The target was endoribonuclease YbeY.

Target sequence: MKLNLSLQQAFKSPDLALKRAHIKKAIETTLDHVEVKTDSEIGIACVDHEQSHRLNLEYRGKDKSTNVLSFPSDIPEEVLPLLDARPLGDLVICIPVVLDEAIEQHKTAQAHFMHMLVHGTLHLLGYDHETSDEDAEEMEALEIEILAKLGLENPYQEQ

Starting nanobody, numbered sequentially along the chain: EVQLVESGGGLVQPGGSLTLSCAASGSTVRFLLQAWYRQAPGKKRELVAGILSDGKTVYMDSVKGRFTISRDNAKNSVYLQMNSLRAEDTAVYYCAALYRRLWVSEGGYWGQGTLVTVSS

Co-folded model of the target and the binder:
């Protein structure tokens, strides 16, 4: 399976060095873990508070910035087999929120950013942690397993 | 901004034919998928036919052999030829155009819909 990654760094921070190879690896590991066999495409936009806030308000009705917004592709399932690569959609990641959360949760910025990539990618694939406790447990279990494959600690354990 | 405008809907008897047109205006745009959807009262919107940028087509099973999607890139237009119409084809038909790459502002465009009524 090949992943075509489109990366836009509209916001950069010296506290988080974003490497294309690491971003691609996190998403590929997620896709491989849930057995996506088809070549895929994904867009990643790294943004500031203002852009995240505007999008979260416009599309979710929430008057605040947030760590990651997932925008799944609208391409119908009947069309997907005709495409060379499946368009998953876009993730919009608010870098300042990720940095603040990493400090609050006693994680490195890199570890938390990788978790947001995994979390957002699972959302693009249709997993959801807000519909029921069972769905939340399934999604969290996948995140723990995928992050372990990336060499990262369980993000849901308290210290 | 792109606008999609459907036309060609109307009242037709069972077994009849209609041609729907979808004209794109506002700019020259290359789409991954141009498609017709329909929605009958109380039902979910469903894909009827689509044409990809490379010319491949897809049809829902119930319209195969009766409907034909085509595209004229010079006119920025997509057409749905509907033959052997049945009462169950009664719906509002929508034109849609979707991009391969989804930045938040480029998810896709939808027309306002054109009503097709198949009735004796």
């Amino acid at each position: 399976m090949k992943l075509n990654l489109s990366l836009q760094q509209a916001f950069k921070s010296p506290d988080l060095a974003l490497k294309r190879a690491h971003i691609k690896k996190a998403i590929e590991t997620t896709l491989d873990h849930v057995e996506v066999k088809t070549d895929s495409e994904i867009g990643i936009a790294c943004v500031d508070h203002e852009q995240s806030h505007r999008l979260n308000l416009e599309y979710r009705g929430k008057d605040k910035s947030t760590n990651v917004l997932s925008f799944p592709s609208d391409i119908p399932e009947e069309v997907l087999p005709l495409l060379d690569a499946r368009p998953l959609g876009d993730l919009v990641i608010c870098i300042p929120v990720v940095l603040d959360e990493a400090i609050e949760q006693h994680k490195t910025a890199q570890a938390h950013f990788m978790h947001m990539l995994v979390h957002g990618t699972l959302h693009l694939l249709g997993y959801d942690h807000e519909t029921s406790d069972e769905d939340a447990e399934e999604m969290e279990a996948l995140e723990i397993e995928i992050l372990a494959k990336l060499g990262l600690e369980n993000p849901y354990q308290e210290q | 901004e792109v606008q999609l405008v459907e036309s060609g809907g109307g009242l037709v008897q069972p077994g009849g034919s209609l041609t729907l047109s979808c004209a794109a205006s506002g700019s020259t745009v290359r789409f991954l998928l141009q498609a017709w959807y329909r929605q009958a009262p109380g039902k979910k919107r469903e894909l009827v036919a689509g044409i990809l940028s490379d010319g491949k087509t897809v049809y829902m099973d119930s319209v195969k052999g009766r409907f034909t999607i085509s595209r004229d890139n010079a006119k920025n237009s997509v057409y749905l030829q509907m033959n052997s119409l049945r009462a169950e084809d009664t719906a509002v038909y929508y034109c849609a155009a979707l991009y391969r790459r989804l930045w938040v502002s480029e998810g896709g465009y939808w027309g306002q819909g054109t009503l097709v009524t198949v009735s004796s």

Nothing was measured at the bench; every structure and every effect on binding was predicted by a model.

If L32Q/V58L/R101N was made, binding was likely to be poorer. Nanobody L32 in CDR1 had rested against target I75 and L83, V58 in CDR2 had met target E78, and R101 in CDR3 had grazed target S6. The mutant could not be placed reliably, and no single mutation could be blamed.

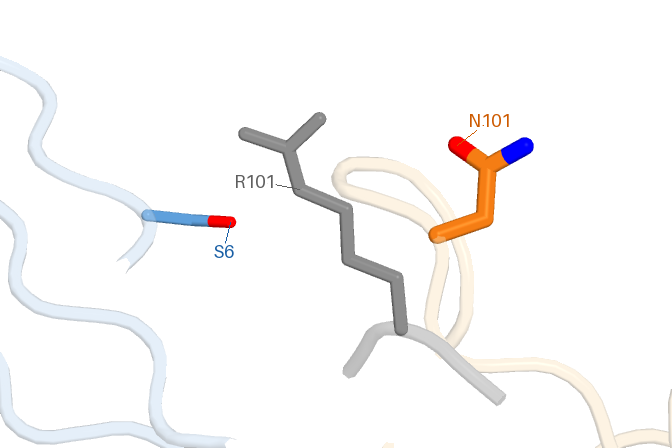
R101N overlaid on the earlier pose near target S6, with the old side chain gray, the new one orange and the target blue. Each close-up shows one of several predicted models, with close polar atoms joined by dashes; some don't hold up in repeat predictions, and the text doesn't count them.

Provided L98Y/L102D/V104Y was present, the nanobody's hold was expected to loosen. In CDR3, L98 had contacted target D74 and I75, and V104 target L55 and Y59. No dependable pose emerged, but the tyrosines may have been too bulky, and D102 risked repulsion from target D90.

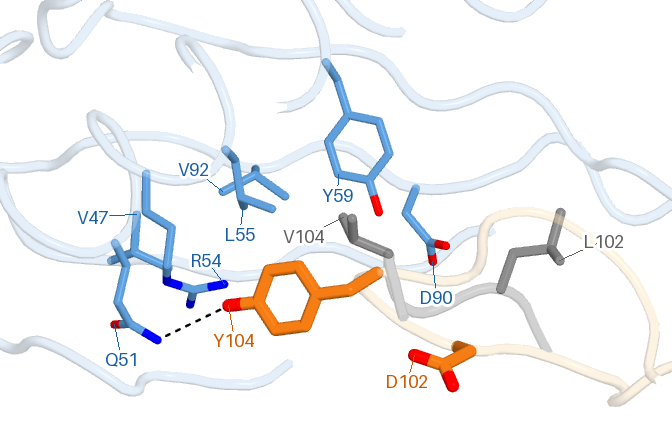
V104Y and L102D with target L55, Y59 and D90.

For L32F/R100Y/W103L, the prediction was a loss of affinity. Besides enlarging L32, it removed the arginine paired with target E41 and the indole lying against target S6, Q8 and A45. Where the replacements sat was uncertain.

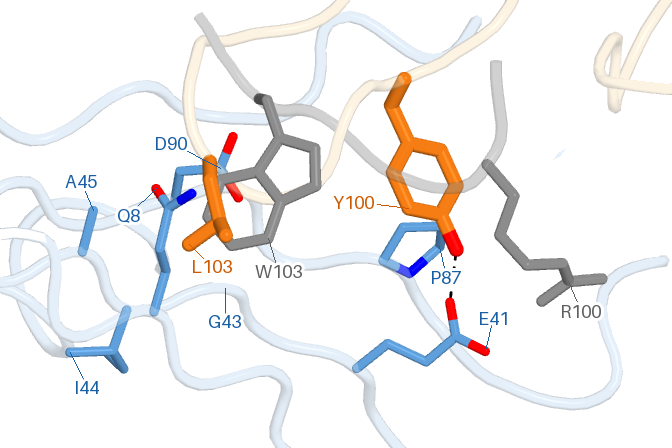
W103L and R100Y with target Q8, E41, A45 and D90.

If R100L was made alone, poorer binding was predicted. Leucine could not replace the salt bridge to target E41, and the pose became ill defined, suggesting that this charge helped position CDR3.

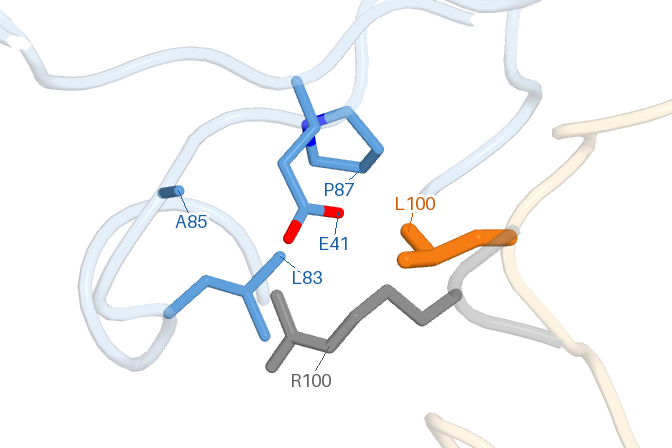
R100L with target E41, L83, A85 and P87.

With L33M/L102N/W103N present, the modelled hold loosened greatly. L33 in CDR1 had nestled against target P76 and V79. No reliable pose remained, plausibly because two polar asparagines also stripped CDR3 of much of its nonpolar surface.

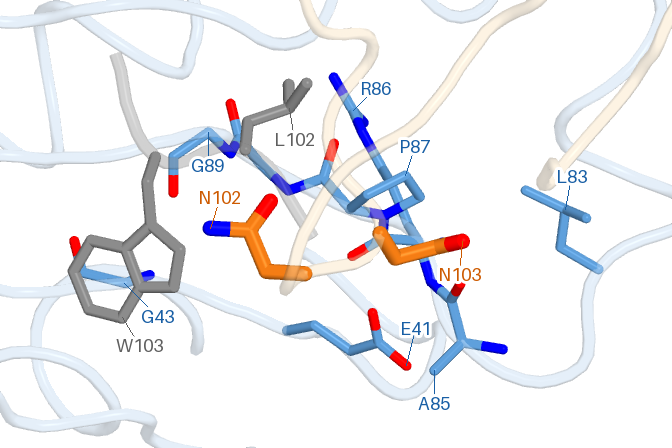
W103N and L102N overlaid on the earlier pose, with target E41, G43 and G89.

For L98R/L102I/W103L, the prediction was a gain of affinity, and this became the working design. In a shifted pose, R98 stayed against target I75 and added a salt bridge to D74. I102 made only glancing contacts, while L103 met target Q8, G43 and A45 and kept the backbone hydrogen bond to D90. The new charge pair was an attractive explanation, though this mutant did not isolate it.

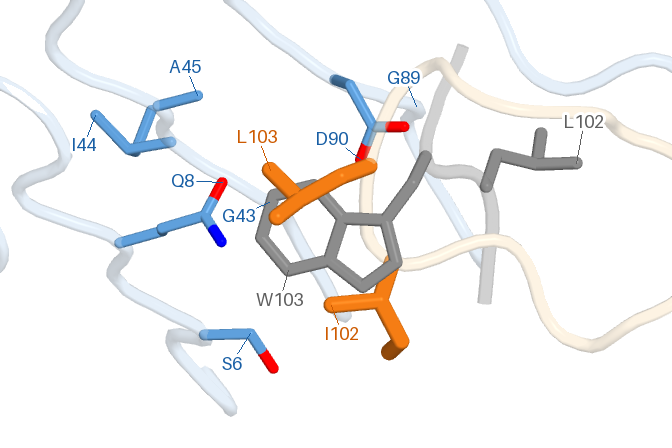
W103L and L102I with target Q8, G43, A45 and D90.

If L52S/R101S/I102N was added, binding was likely to be far poorer. R101 and I102 had only brushed the target, but L52 in CDR2 had covered target V79, L82 and L83. A small, polar serine probably suited that hydrophobic patch badly, although there was no trustworthy pose to inspect.

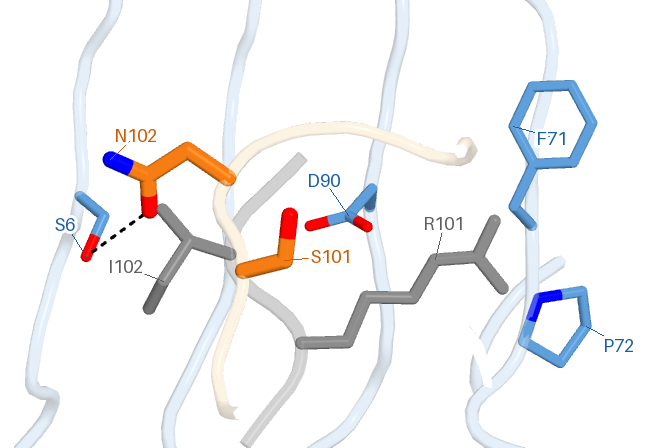
I102N and R101S with target S6, F71, P72 and D90.

With R100D/I102F/L103P in place, the hold was expected to loosen sharply. The complex was poorly defined, but aspartate reversed the charge facing target E41, and proline, lacking an amide hydrogen, may have disrupted the backbone bond to target D90.

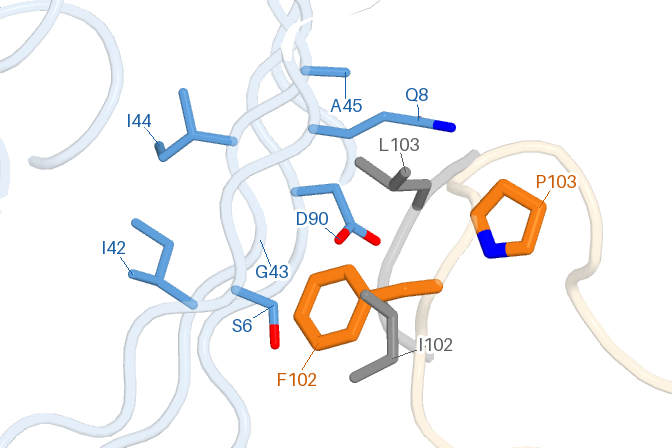
I102F and L103P with target Q8, G43, A45 and D90.

For T57M/Y99P/L103W, the prediction was a large gain of affinity, and all three mutations entered the working design. The restored tryptophan spread across target Q8, G43, I44, A45 and D90. As the pose shifted, R101 gained a salt bridge to target E41, and I102 gained packing against target F71 and a backbone hydrogen bond to D90, while framework L47 left target P76. M57, like the threonine, merely skimmed target L82, and position 99 had no persistent contact before or after. Proline may have stiffened the loop, but the contributions could not be separated.

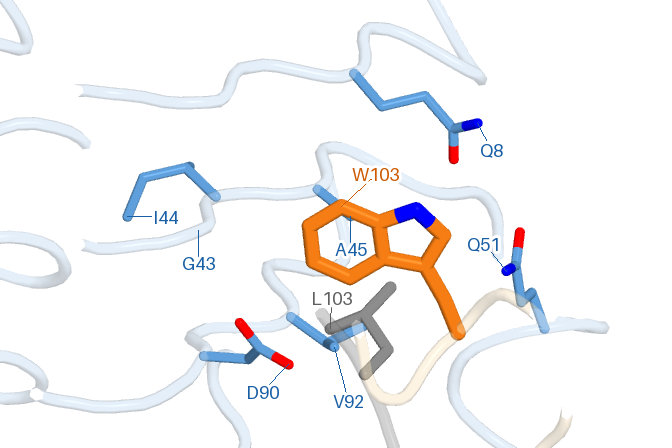
L103W with target Q8, I44, A45 and D90, the old binder overlaid on the new pose.

If K56Q/M57V/R98D was made, far poorer binding was predicted. Q56 kept the hydrogen bond to the backbone of target L82 but lost the lysine's salt bridge to target D84, and V57 remained peripheral. D98 lay against target I75, no longer paired with D74. The pose moved, costing R101 its bridge to target D90 and I102 its backbone bond and packing against target F71. Losing two positive charges probably sat badly with this acidic surface.

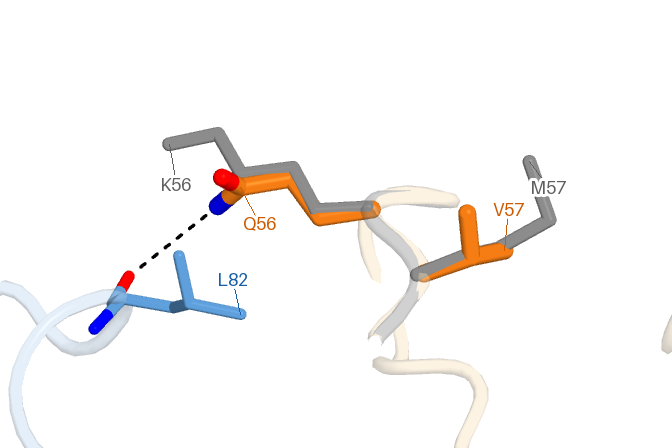
K56Q and M57V with target L82, the old binder overlaid on the new pose.

Provided V58N/W103P/E106T was present, the computed hold loosened markedly. P103 kept none of the tryptophan's steady contacts, N58 only grazed target E78, and T106 lost the backbone hydrogen bond to target Y59. V104 picked up target L55, but R101 lost its bridge to target E41, and I102 its anchors at target F71 and D90.

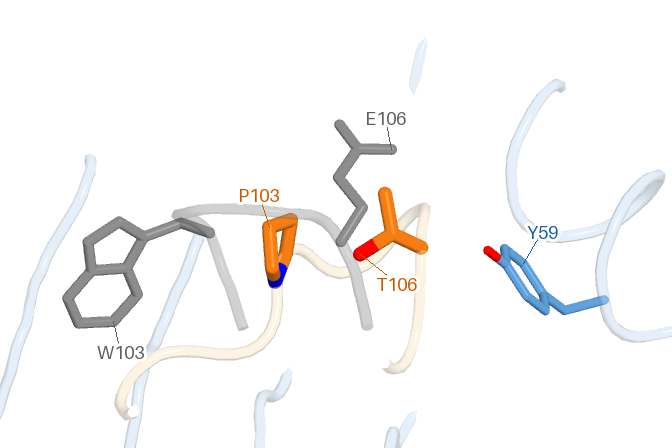
W103P and E106T with target Y59, the old binder overlaid on the new pose.

For L52I/I102F/W103P, the prediction was a large loss of affinity. In an altered pose, I52 no longer reached target V79, F102 only brushed target D90, and P103 was again disengaged. R101 and E106 lost their bonds to target E41 and Y59, suggesting that much of CDR3 had been unseated.

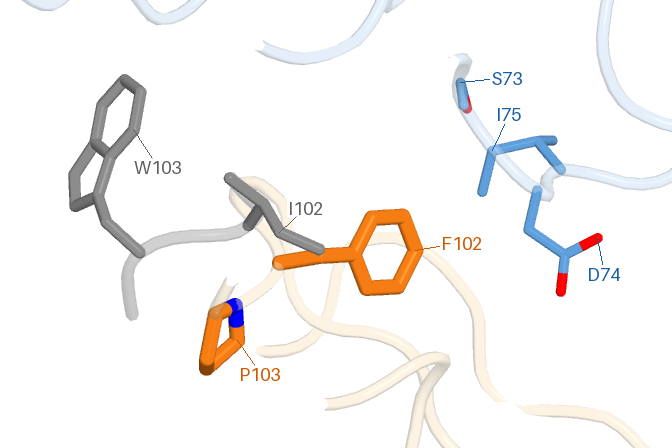
I102F and W103P with target S73, D74 and I75, the old binder overlaid on the new pose.

If R100L/R101G/I102L was made, binding was likely to be much poorer. R100 was by now marginal, but R101 had bridged target E41 and D90 and hydrogen-bonded to the backbone of I42. Glycine could supply no such network, which may explain why no convincing pose was found.

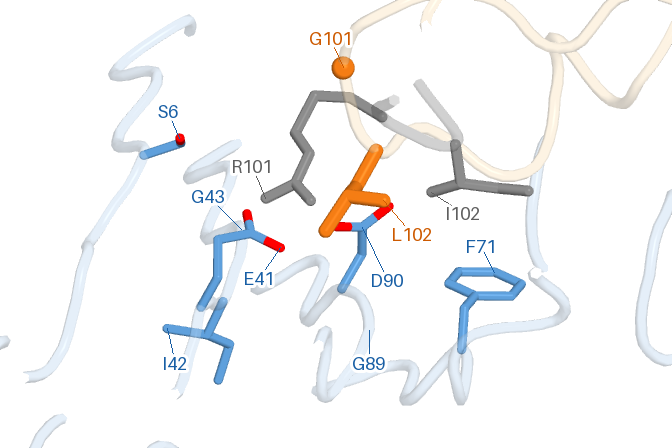
I102L and R101G overlaid on the earlier pose, with target E41, I42, F71 and D90.

With R100D alone, the hold was expected to loosen. The arginine had lightly touched target E41 and D90, and the aspartate grazed only D90. So small a change in contact pointed instead to electrostatics, with a carboxylate now near two others.

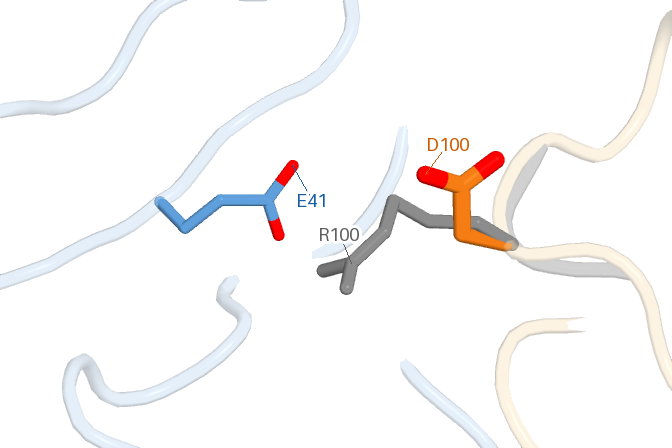
R100D with target E41.

For L52V/W103I/E106V, the prediction was a loss of affinity. V52 fell short of target V79, I103 retained only target Q8 and A45, and V106 lay against target Y59 without the backbone bond. New packing by L32 and V104 apparently did not compensate, particularly as K56, R101 and I102 also lost interactions.

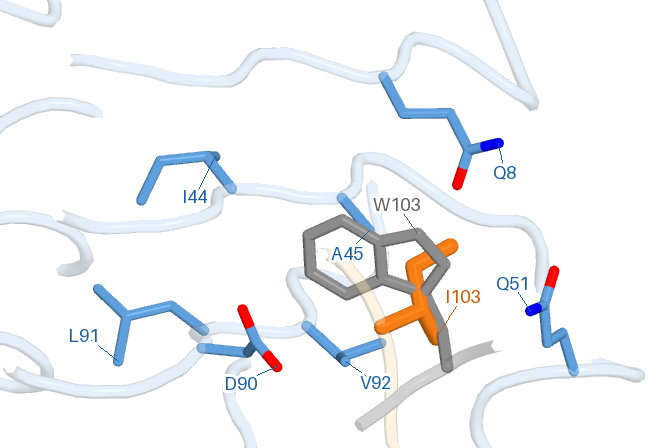
W103I with target Q8, I44, A45 and D90.

If L33Y/L52R/W103I was made, far poorer binding was expected. Both leucines had faced the nonpolar stretch around target V79, where a bulky tyrosine and a charged arginine were probably unwelcome, and the indole was gone too. The mutant's placement was too uncertain to confirm this.

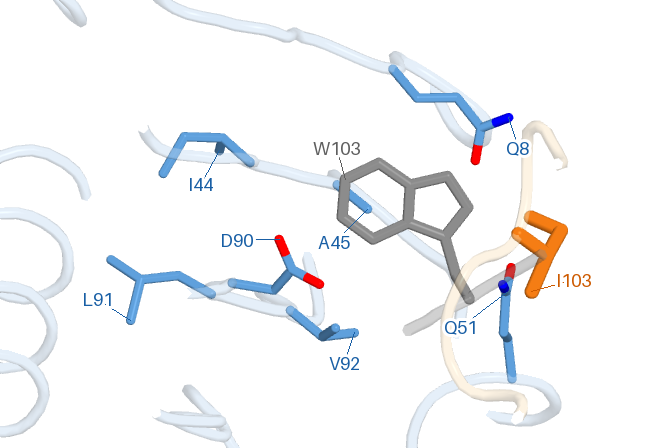
W103I overlaid on the earlier pose, with target Q8, I44, A45 and D90.

Provided R98V was present, the modelled hold loosened greatly. Valine could not form the salt bridge to target D74, and this mutation alone left the pose unresolved, the clearest sign that the arginine served as an anchor.

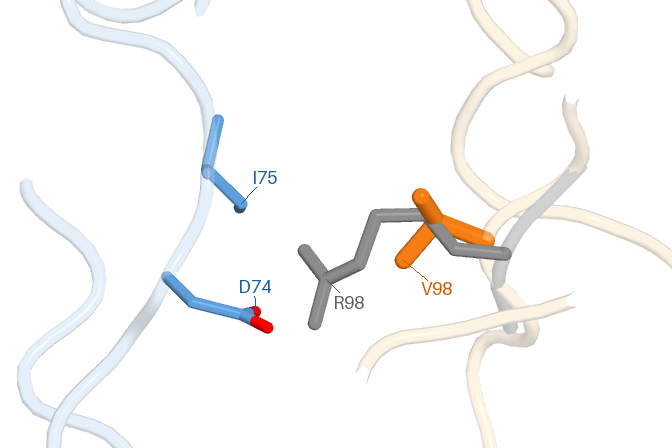
R98V overlaid on the earlier pose, with target D74 and I75.

For I102L, the prediction was a gain of affinity, and the mutation was kept. The restored leucine still lay against target F71 and D90, with the backbone bond to D90 intact. It gave up target Y59, and L32 left target I75, so the contacts did not explain the gain.

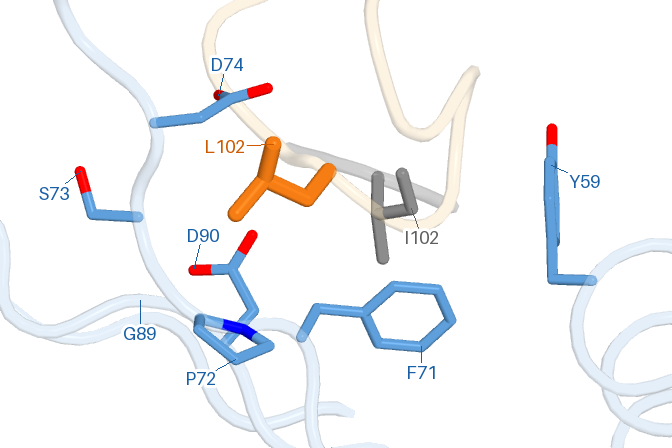
I102L with target Y59, F71 and D90.

That mutant was the best overall, predicted to bind far better than the start and with a confidently modelled interface. Its net mutations were T57M/L98R/Y99P.

Final sequence: EVQLVESGGGLVQPGGSLTLSCAASGSTVRFLLQAWYRQAPGKKRELVAGILSDGKMVYMDSVKGRFTISRDNAKNSVYLQMNSLRAEDTAVYYCAARPRRLWVSEGGYWGQGTLVTVSS

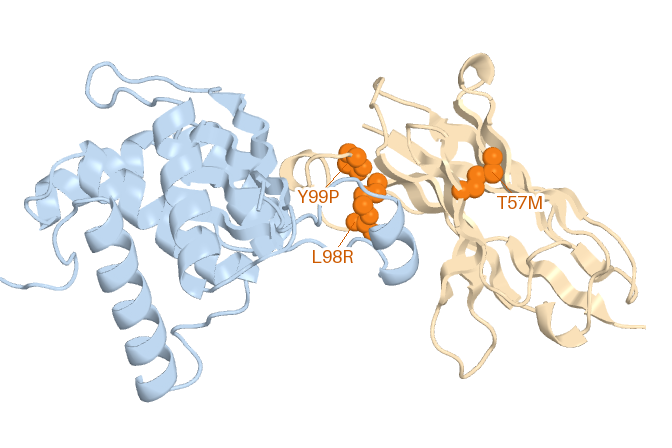
The final complex, with the target pale blue, the nanobody pale orange and side chains differing from the start as orange spheres.

The predictions favored a CDR3 that answered the target's acidic residues with arginines: R98 against target D74, and R101 between target E41 and D90, with R100 nearby. They preferred leucine to isoleucine at 102, beside target F71, and the best designs laid a broad tryptophan at 103 across the target strands bearing Q8 and A45. E106 completed this side, bonding through its backbone to target Y59 and pairing with target R60.

Elsewhere, the favored design used aliphatic side chains, with L33 and L52 on the patch formed by target P76, V79, L82 and L83, and L47 and V58 against target E78, while K56 bonded to the backbone of target L82. The predictions argued most directly against losing the positive charge at 98 or 100. On the evidence of combined mutations, they also disfavored removing R101, putting proline at 103, and placing polar, charged or branched substitutes such as valine for the leucine at 52.